# Mutating a nanobody against a bacterial thioredoxin domain

The nanobody covers a helix on a bacterial thioredoxin domain-containing protein, together with the loop leading into that helix and the segment near the N-terminus.

Target sequence: MDNLIQLITPDNFSEEVIYEKKPVLLFCMPQDDDFSSQIKSITDIARHYGTELKVGYLEEDSIEIFKKRLGFSGTPTYLFFLEGKEINRLLGLTDHTRLEKFVFEIMEQAAGESAETS

Starting nanobody: DVQLQESGGGSVQAGGSLTLSCTASGLRVLVSLIGWYRQAPGKERELIATILADGITNYKDSVQGRFIITRDNTGDNTKSTVTLQMNRLKPEDTAVYYCNTEDLITGKETWGQGTRVTVSS

In silico complex, binder last:
Amino acid sequence: MDNLIQLITPDNFSEEVIYEKKPVLLFCMPQDDDFSSQIKSITDIARHYGTELKVGYLEEDSIEIFKKRLGFSGTPTYLFFLEGKEINRLLGLTDHTRLEKFVFEIMEQAAGESAETS
Amino acid sequence: DVQLQESGGGSVQAGGSLTLSCTASGLRVLVSLIGWYRQAPGKERELIATILADGITNYKDSVQGRFIITRDNTGDNTKSTVTLQMNRLKPEDTAVYYCNTEDLITGKETWGQGTRVTVSS
């Protein structure tokens, strides 16, 4: 049984994100004072979408590696992947409503894009 | 592994107050959501209050303003004590109350054994 939120490391990134056929939402921030509220919001999103969305937490000890690899400089950062490609990102602290809207709009885009390219 | 100890249940007359306590150990404090559920006779278990590591709370409407949840995280990042202060108790608050923890990364829950609260008219 996998976790509700998948731990993403530099070693498993290709398997868990690049080769994943489902949409993938990645979350990156250090475990500081704001972490509890941000993780609660992403947990609620993960539960809402269930098996339709993979949600990953970028390993804290590897944040600097991920910043270089994925091209972001600040945290928190949310990255959305579809079929191994980043299609959008949300930067900075967010609330549940803003995160929900971000994910919803992208999931709608993913559904339209999949139908168009199939 | 997460361990929970609940205390504070009992009987009280309507209008009275009780305090429930839940000590949780073996936590990852920053990613833990701790809350109280209750189950009245013949009813489904319901969530009544939650609290995050940073102290942000959420309450079910039926207890808002009467119940107060607080959380004290001890200095080793593995332990929390959560208190539910129940004021202006009503007979419909009669239930078995359960402390619950959730690790927000794994989704794993741990449940207390339950504490009976009886409110007599």
């Amino acid at each position: 049984m996998d976790n509700l939120i998948q731990l993403i490391t530099p070693d498993n990134f290709s398997e868990e994100v690049i080769y994943e056929k489902k949409p993938v939402l990645l979350f990156c921030m250090p475990q500081d004072d704001d972490f509890s509220s941000q993780i609660k919001s992403i947990t609620d999103i993960a539960r809402h979408y269930g098996t339709e969305l993979k949600v990953g937490y970028l390993e804290e000890d590897s944040i600097e590696i991920f910043k270089k690899r994925l091209g972001f400089s600040g945290t928190p950062t949310y990255l959305f992947f579809l079929e191994g490609k980043e299609i959008n990102r949300l930067l900075g602290l967010t609330d549940h409503t803003r995160l929900e809207k971000f994910v919803f709009e992208i999931m709608e885009q993913a559904a339209g894009e999949s139908a168009e390219t199939s | 592994d997460v361990q929970l100890q609940e205390s504070g249940g009992g009987s009280v007359q309507a209008g009275g107050s009780l305090t429930l306590s839940c000590t949780a150990s073996g936590l990852r404090v920053l990613v833990s959501l701790i809350g109280w559920y209750r189950q009245a006779p013949g009813k489904e278990r319901e969530l009544i209050a939650t609290i995050l590591a940073d102290g942000i709370t959420n309450y079910k409407d039926s207890v808002q303003g009467r119940f107060i949840i607080t959380r004290d995280n001890t200095g080793d990042n593995t332990k929390s004590t959560v208190t539910l202060q129940m004021n202006r108790l009503k007979p419909e608050d009669t239930a078995v109350y359960y402390c619950n923890t959730e690790d927000l990364i794994t989704g794993k829950e741990t449940w207390g054994q339950g504490t009976r609260v009886t409110v007599s008219s």

Residues are numbered sequentially along each chain, not by an antibody scheme. All structures and effects on binding come from computation, so they are estimates rather than measurements. Each step makes one mutation in the parent sequence, meaning the best design so far.

## Step 1: L52V

The binder's L52, in CDR2, rests against S36 and K40 of the target helix. Per the model, binding moves sharply downward after L52V. The variant has no reliable docked structure, perhaps because valine is too short to reach the helix. The parent sequence keeps L52.

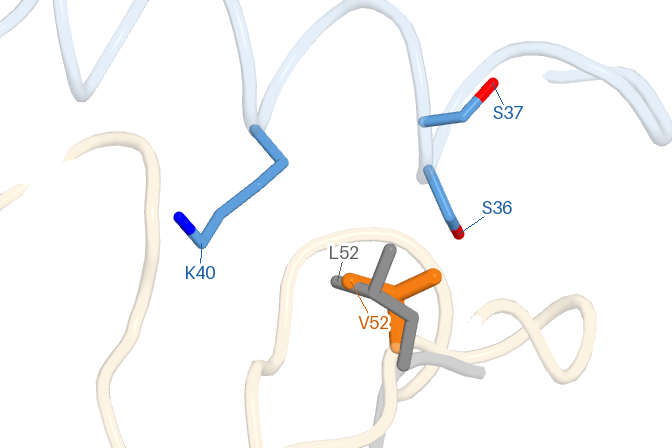
L52V beside target S36, S37 and K40, with the old side chain in gray, the new one in orange and target residues in blue. Throughout, dashed lines are the polar contacts of just the one model drawn; the discussion ignores those that don't recur across predictions.

## Step 2: I105F

In CDR3, I105 hydrogen-bonds backbone to backbone with target L4 and I5, while its side chain meets I5 and I39. Introduced into the binder, I105F improves the predicted affinity. Phenylalanine keeps these contacts and also reaches target Y57, so its ring probably fills this hydrophobic site more completely. F105 joins the parent sequence.

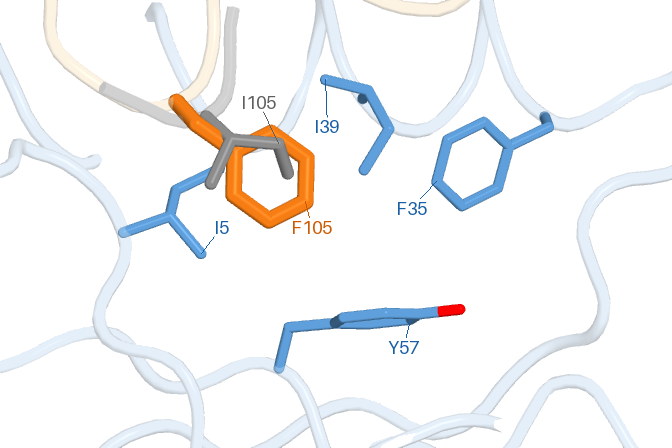
I105F with target I5, F35, I39 and Y57.

## Step 3: L104V

The neighbouring L104 lies against target I39, K40 and T43, and its backbone hydrogen-bonds to T43. Under the L104V variant, interaction with the target is predicted to be strongly disfavoured. No dependable complex emerges. A shorter side chain plausibly cannot span these helix residues, and L104 stays.

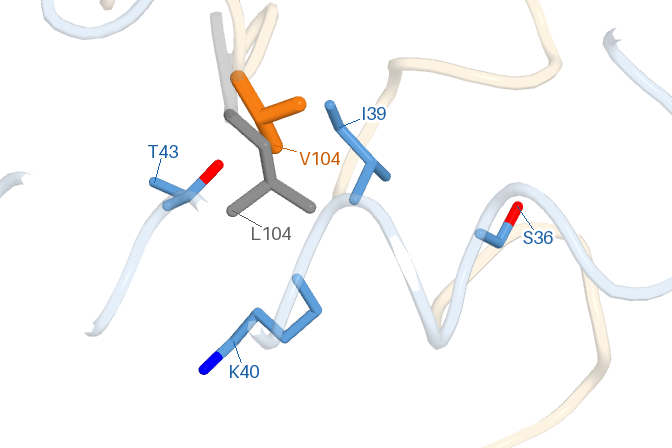
L104V with target S36, I39, K40 and T43.

## Step 4: F105V

The binder's F105 contacts target I5, I39 and Y57. After F105V, modelled binding falls far below that of the parent sequence. The variant's placement is uncertain, but valine, smaller even than the original isoleucine, would likely leave the site underfilled. F105 is retained.

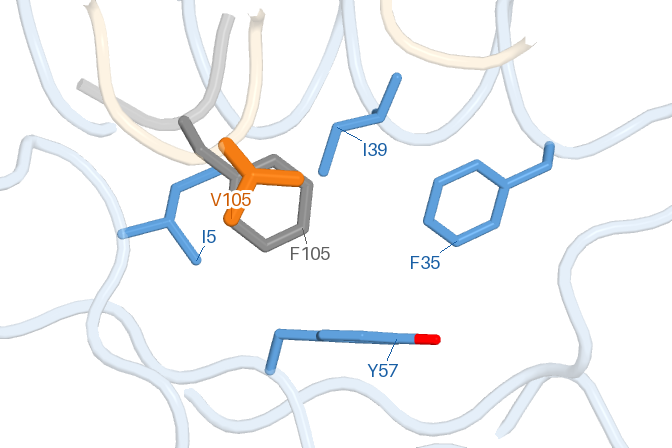
F105V with target I5, F35, I39 and Y57.

## Step 5: T106Q

T106, also in CDR3, sits against target N3. With T106Q, the computed affinity is compromised. Glutamine only grazes target N3 and L4, which suggests that compact threonine fits here better than a long, flexible side chain. T106 remains.

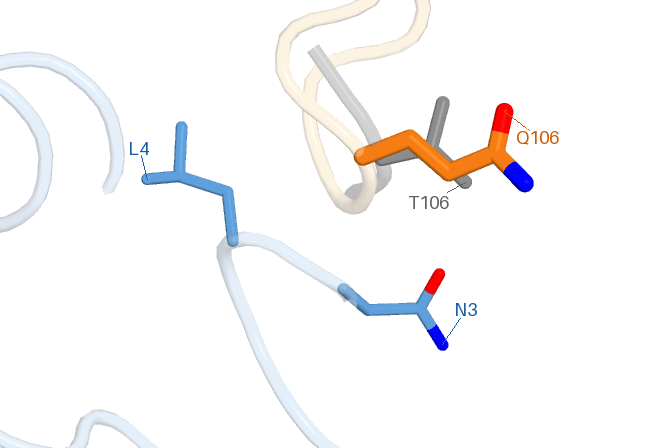
T106Q with target N3 and L4.

## Step 6: V31I

In CDR1, V31 touches target F35. Under V31I, the interaction is expected to be favoured. Isoleucine contacts both F35 and I39, and elsewhere the binder's D54 gains a hydrogen bond to the backbone of target S37. The added carbon probably extends the hydrophobic contact along the helix. I31 is carried forward.

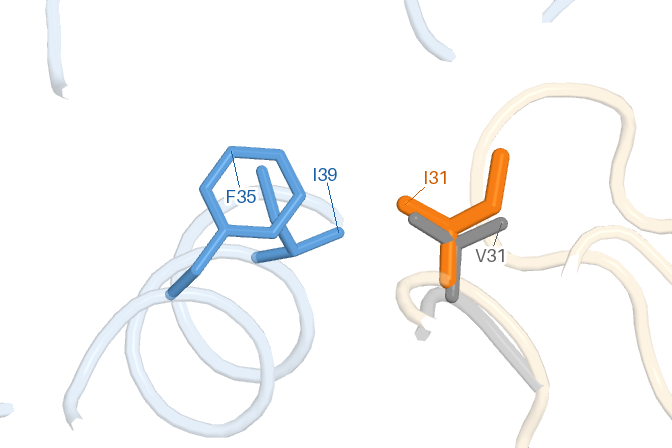
V31I with target F35 and I39.

## Step 7: I56K

I56, in CDR2, has no consistent contact with the target. Per the model, binding moves upward after I56K. Lysine merely brushes target S37, but the binder's D54 forms a further hydrogen bond to that serine. The benefit may be indirect, with the positive charge helping to position the aspartate. K56 enters the parent sequence.

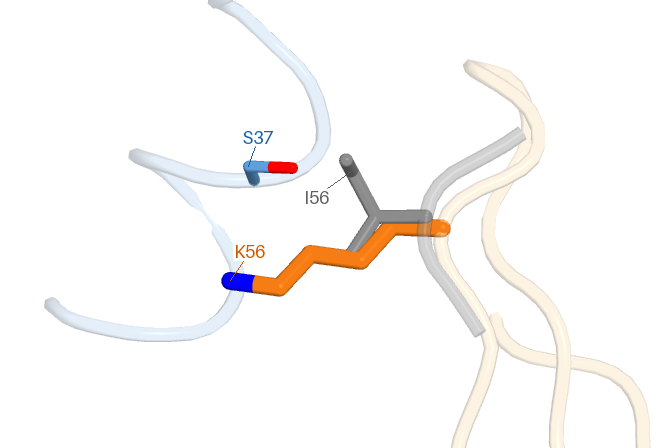
I56K with target S37.

## Step 8: A53S

The binder's A53 makes only glancing contact with target S36. Introducing A53S lowers the predicted affinity. Serine hydrogen-bonds to S36, but the adjacent D54 loses its contact with S36 and its bond to the S37 backbone. The new bond apparently costs more than it supplies, so A53 stays.

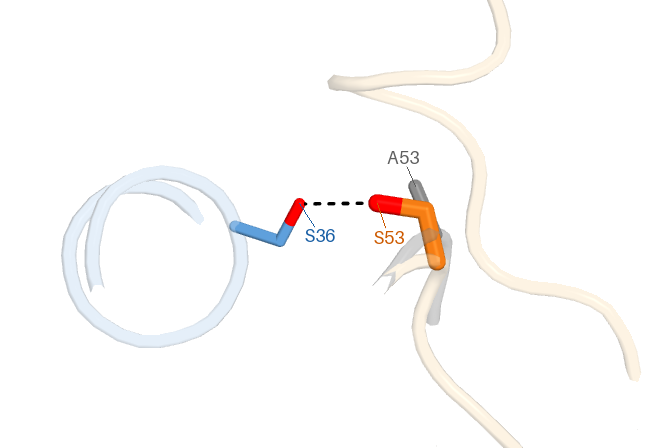
A53S with target S36.

## Step 9: L52K

The binder's L52 now lies across target S36, S37 and K40. Under L52K, the modelled interaction is heavily disfavoured, and no trustworthy binding mode is found. Lysine would replace a branched hydrophobic group with a positive charge near target K40, which may repel it. L52 is kept.

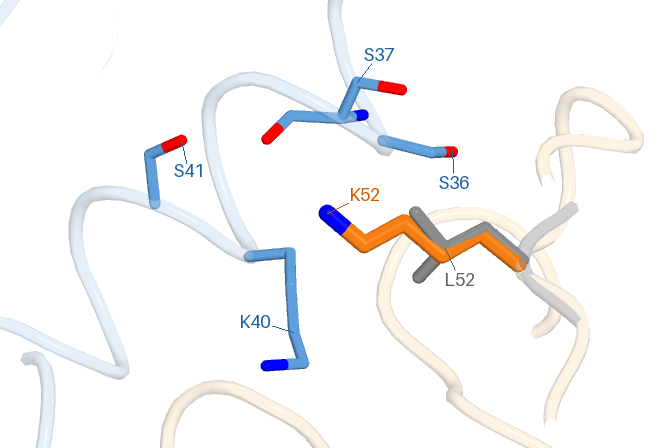
L52K laid onto the parent's pose, with target S36, S37, K40 and S41.

## Step 10: D54N

The binder's D54 touches target S36 and hydrogen-bonds to S37, including its backbone. Predicted binding drops steeply after D54N, and the variant cannot be docked with confidence. Asparagine is similar in size but neutral, so the carboxylate, a stronger hydrogen-bond acceptor, is probably what matters. D54 is retained.

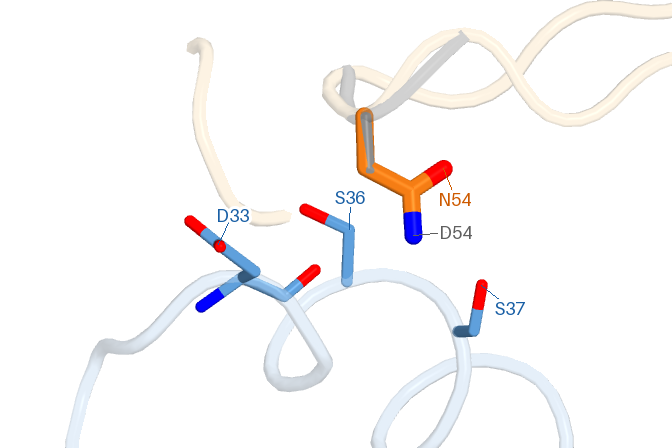
D54N laid onto the parent's pose, with target D33, S36 and S37.

## Step 11: L30N

In CDR1, L30 contacts target Q31 and F35, and its backbone hydrogen-bonds to S36. L30N gives a computed affinity that is severely compromised. Asparagine preserves the F35 contact and the backbone bond but loses Q31, while the binder's D54 loses its bond to the target S37 backbone. A polar amide likely covers this surface less well, and L30 stays.

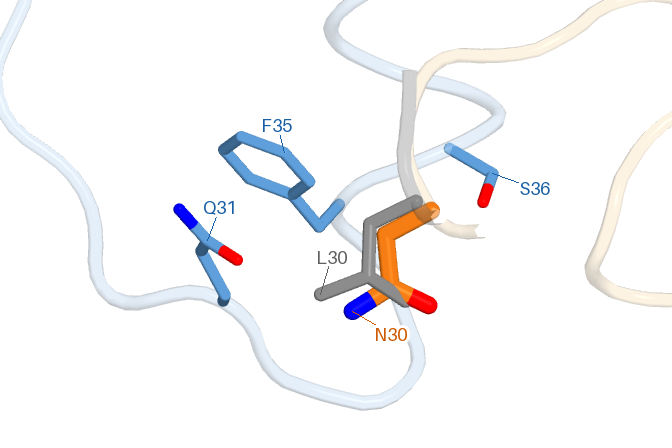
L30N with target Q31, F35 and S36.

## Step 12: L30E

L30E places a negative charge where the same leucine meets target Q31 and F35. Interaction with the target is predicted to be strongly disfavoured, with no reliable pose. Together with the asparagine result, this suggests that the position needs a nonpolar side chain beside the aromatic ring. The parent sequence is unchanged.

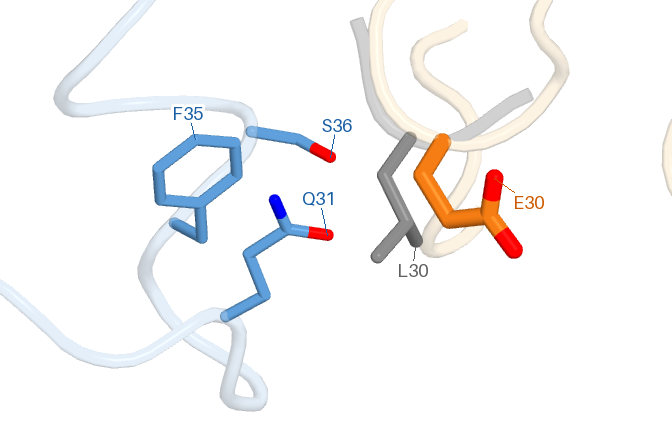
L30E with target Q31, F35 and S36.

## Step 13: L104W

Tryptophan now replaces the binder's L104, which spans target I39, K40 and T43. Per the model, binding moves far downward, and the position of the nanobody becomes uncertain. The indole may be too bulky. Since valine also fares poorly, the site seems to suit an intermediate size, and L104 remains.

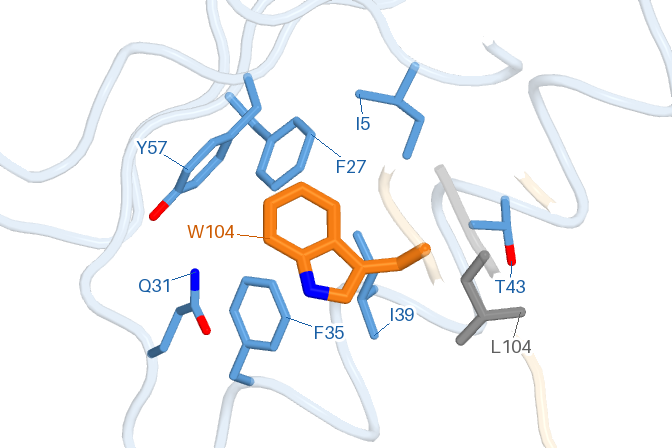
L104W with target I5, F27, Q31, F35, I39, T43 and Y57.

## Step 14: L52N

L52N puts an amide in place of the leucine covering target S36, S37 and K40. The expected affinity is greatly reduced, and no credible complex forms in the model. Asparagine roughly shares leucine's outline, but its polarity is probably ill suited to lying against the hydrocarbon part of K40. L52 stays.

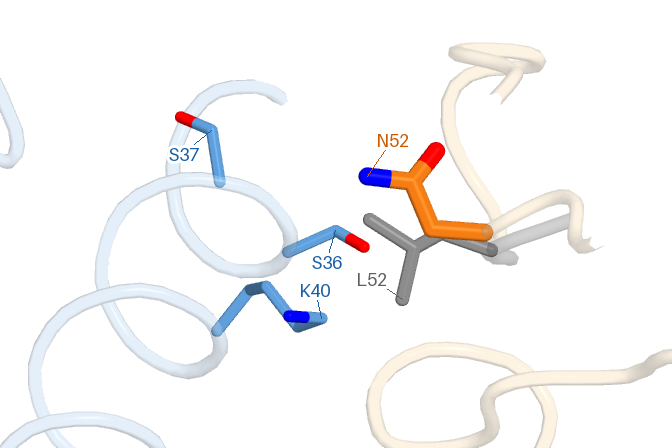
L52N with target S36, S37 and K40.

## Step 15: F105L

F105L substitutes an aliphatic side chain for the ring that meets target I5, I39 and Y57. The predicted interaction is strongly disfavoured. Leucine still touches I5 and I39 but loses Y57 and the backbone bond to L4.

Other binder residues loosen too: L30 leaves target F35, I31 leaves I39, and D54 loses its bond to the S37 backbone. The ring, whose reach isoleucine, valine and leucine all lack, may help seat the whole nanobody. F105 is kept.

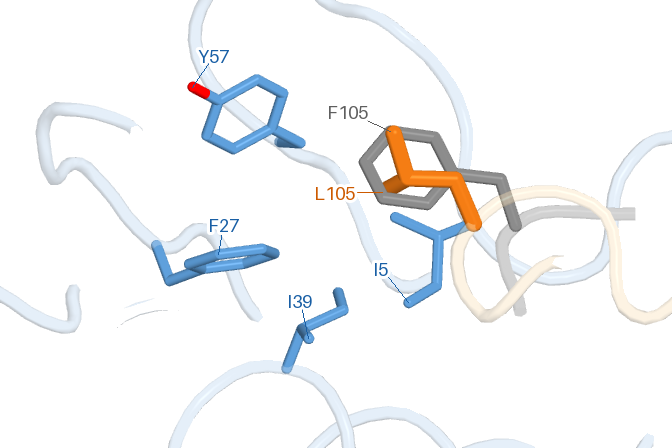
F105L with target I5, F27, I39 and Y57.

## Step 16: L52I

L52I exchanges the leucine over target S36, S37 and K40 for its isomer. Modelled binding moves sharply downward. Isoleucine touches the same residues, so its own contacts do not explain the drop. However, the binder's D54 loses its S36 contact and its bond to the S37 backbone. Branching next to the backbone, a feature shared with valine, may displace CDR2. L52 is retained.

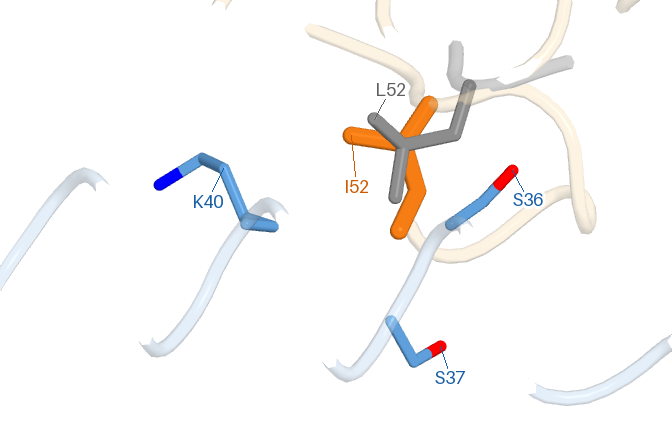
L52I with target S36, S37 and K40.

## The resulting design

The best design carries V31I, I56K and I105F. It is predicted to bind far better than the starting nanobody, and its interface is modelled with confidence.

Final sequence: DVQLQESGGGSVQAGGSLTLSCTASGLRVLISLIGWYRQAPGKERELIATILADGKTNYKDSVQGRFIITRDNTGDNTKSTVTLQMNRLKPEDTAVYYCNTEDLFTGKETWGQGTRVTVSS

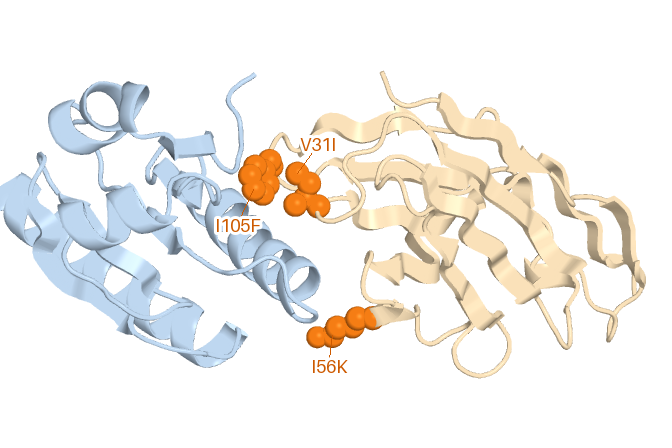
The final complex, with the target in pale blue, the binder in pale orange and side chains that differ from the start as orange spheres.

## What this target wants from a binder

The predictions favour closely fitted hydrophobic side chains along the target helix and beside it. Binder position 105 prefers phenylalanine, which reaches target I5, I39 and Y57 while its backbone pairs with L4 and I5. Position 31 prefers isoleucine against F35 and I39. Leucine is favoured at 30 against Q31 and F35, at 52 across S36, S37 and K40, and at 104 across I39, K40 and T43.

Among the polar contacts, the predictions favour aspartate at binder position 54, bonded to target S37, with alanine at 53 and lysine at 56 nearby. Threonine at 106 fares better than glutamine. The binder's L33 contact with target K40 and its E102 salt bridge with R47 are present in both the starting and final models, but their importance is untested.

The changes to avoid, on these predictions, are polar or charged residues at 30 and 52, valine or isoleucine at 52, much smaller or larger residues at 104, and loss of the ring at 105. Neutralising D54 is also disfavoured, as is adding a hydrogen bond at the expense of its contacts.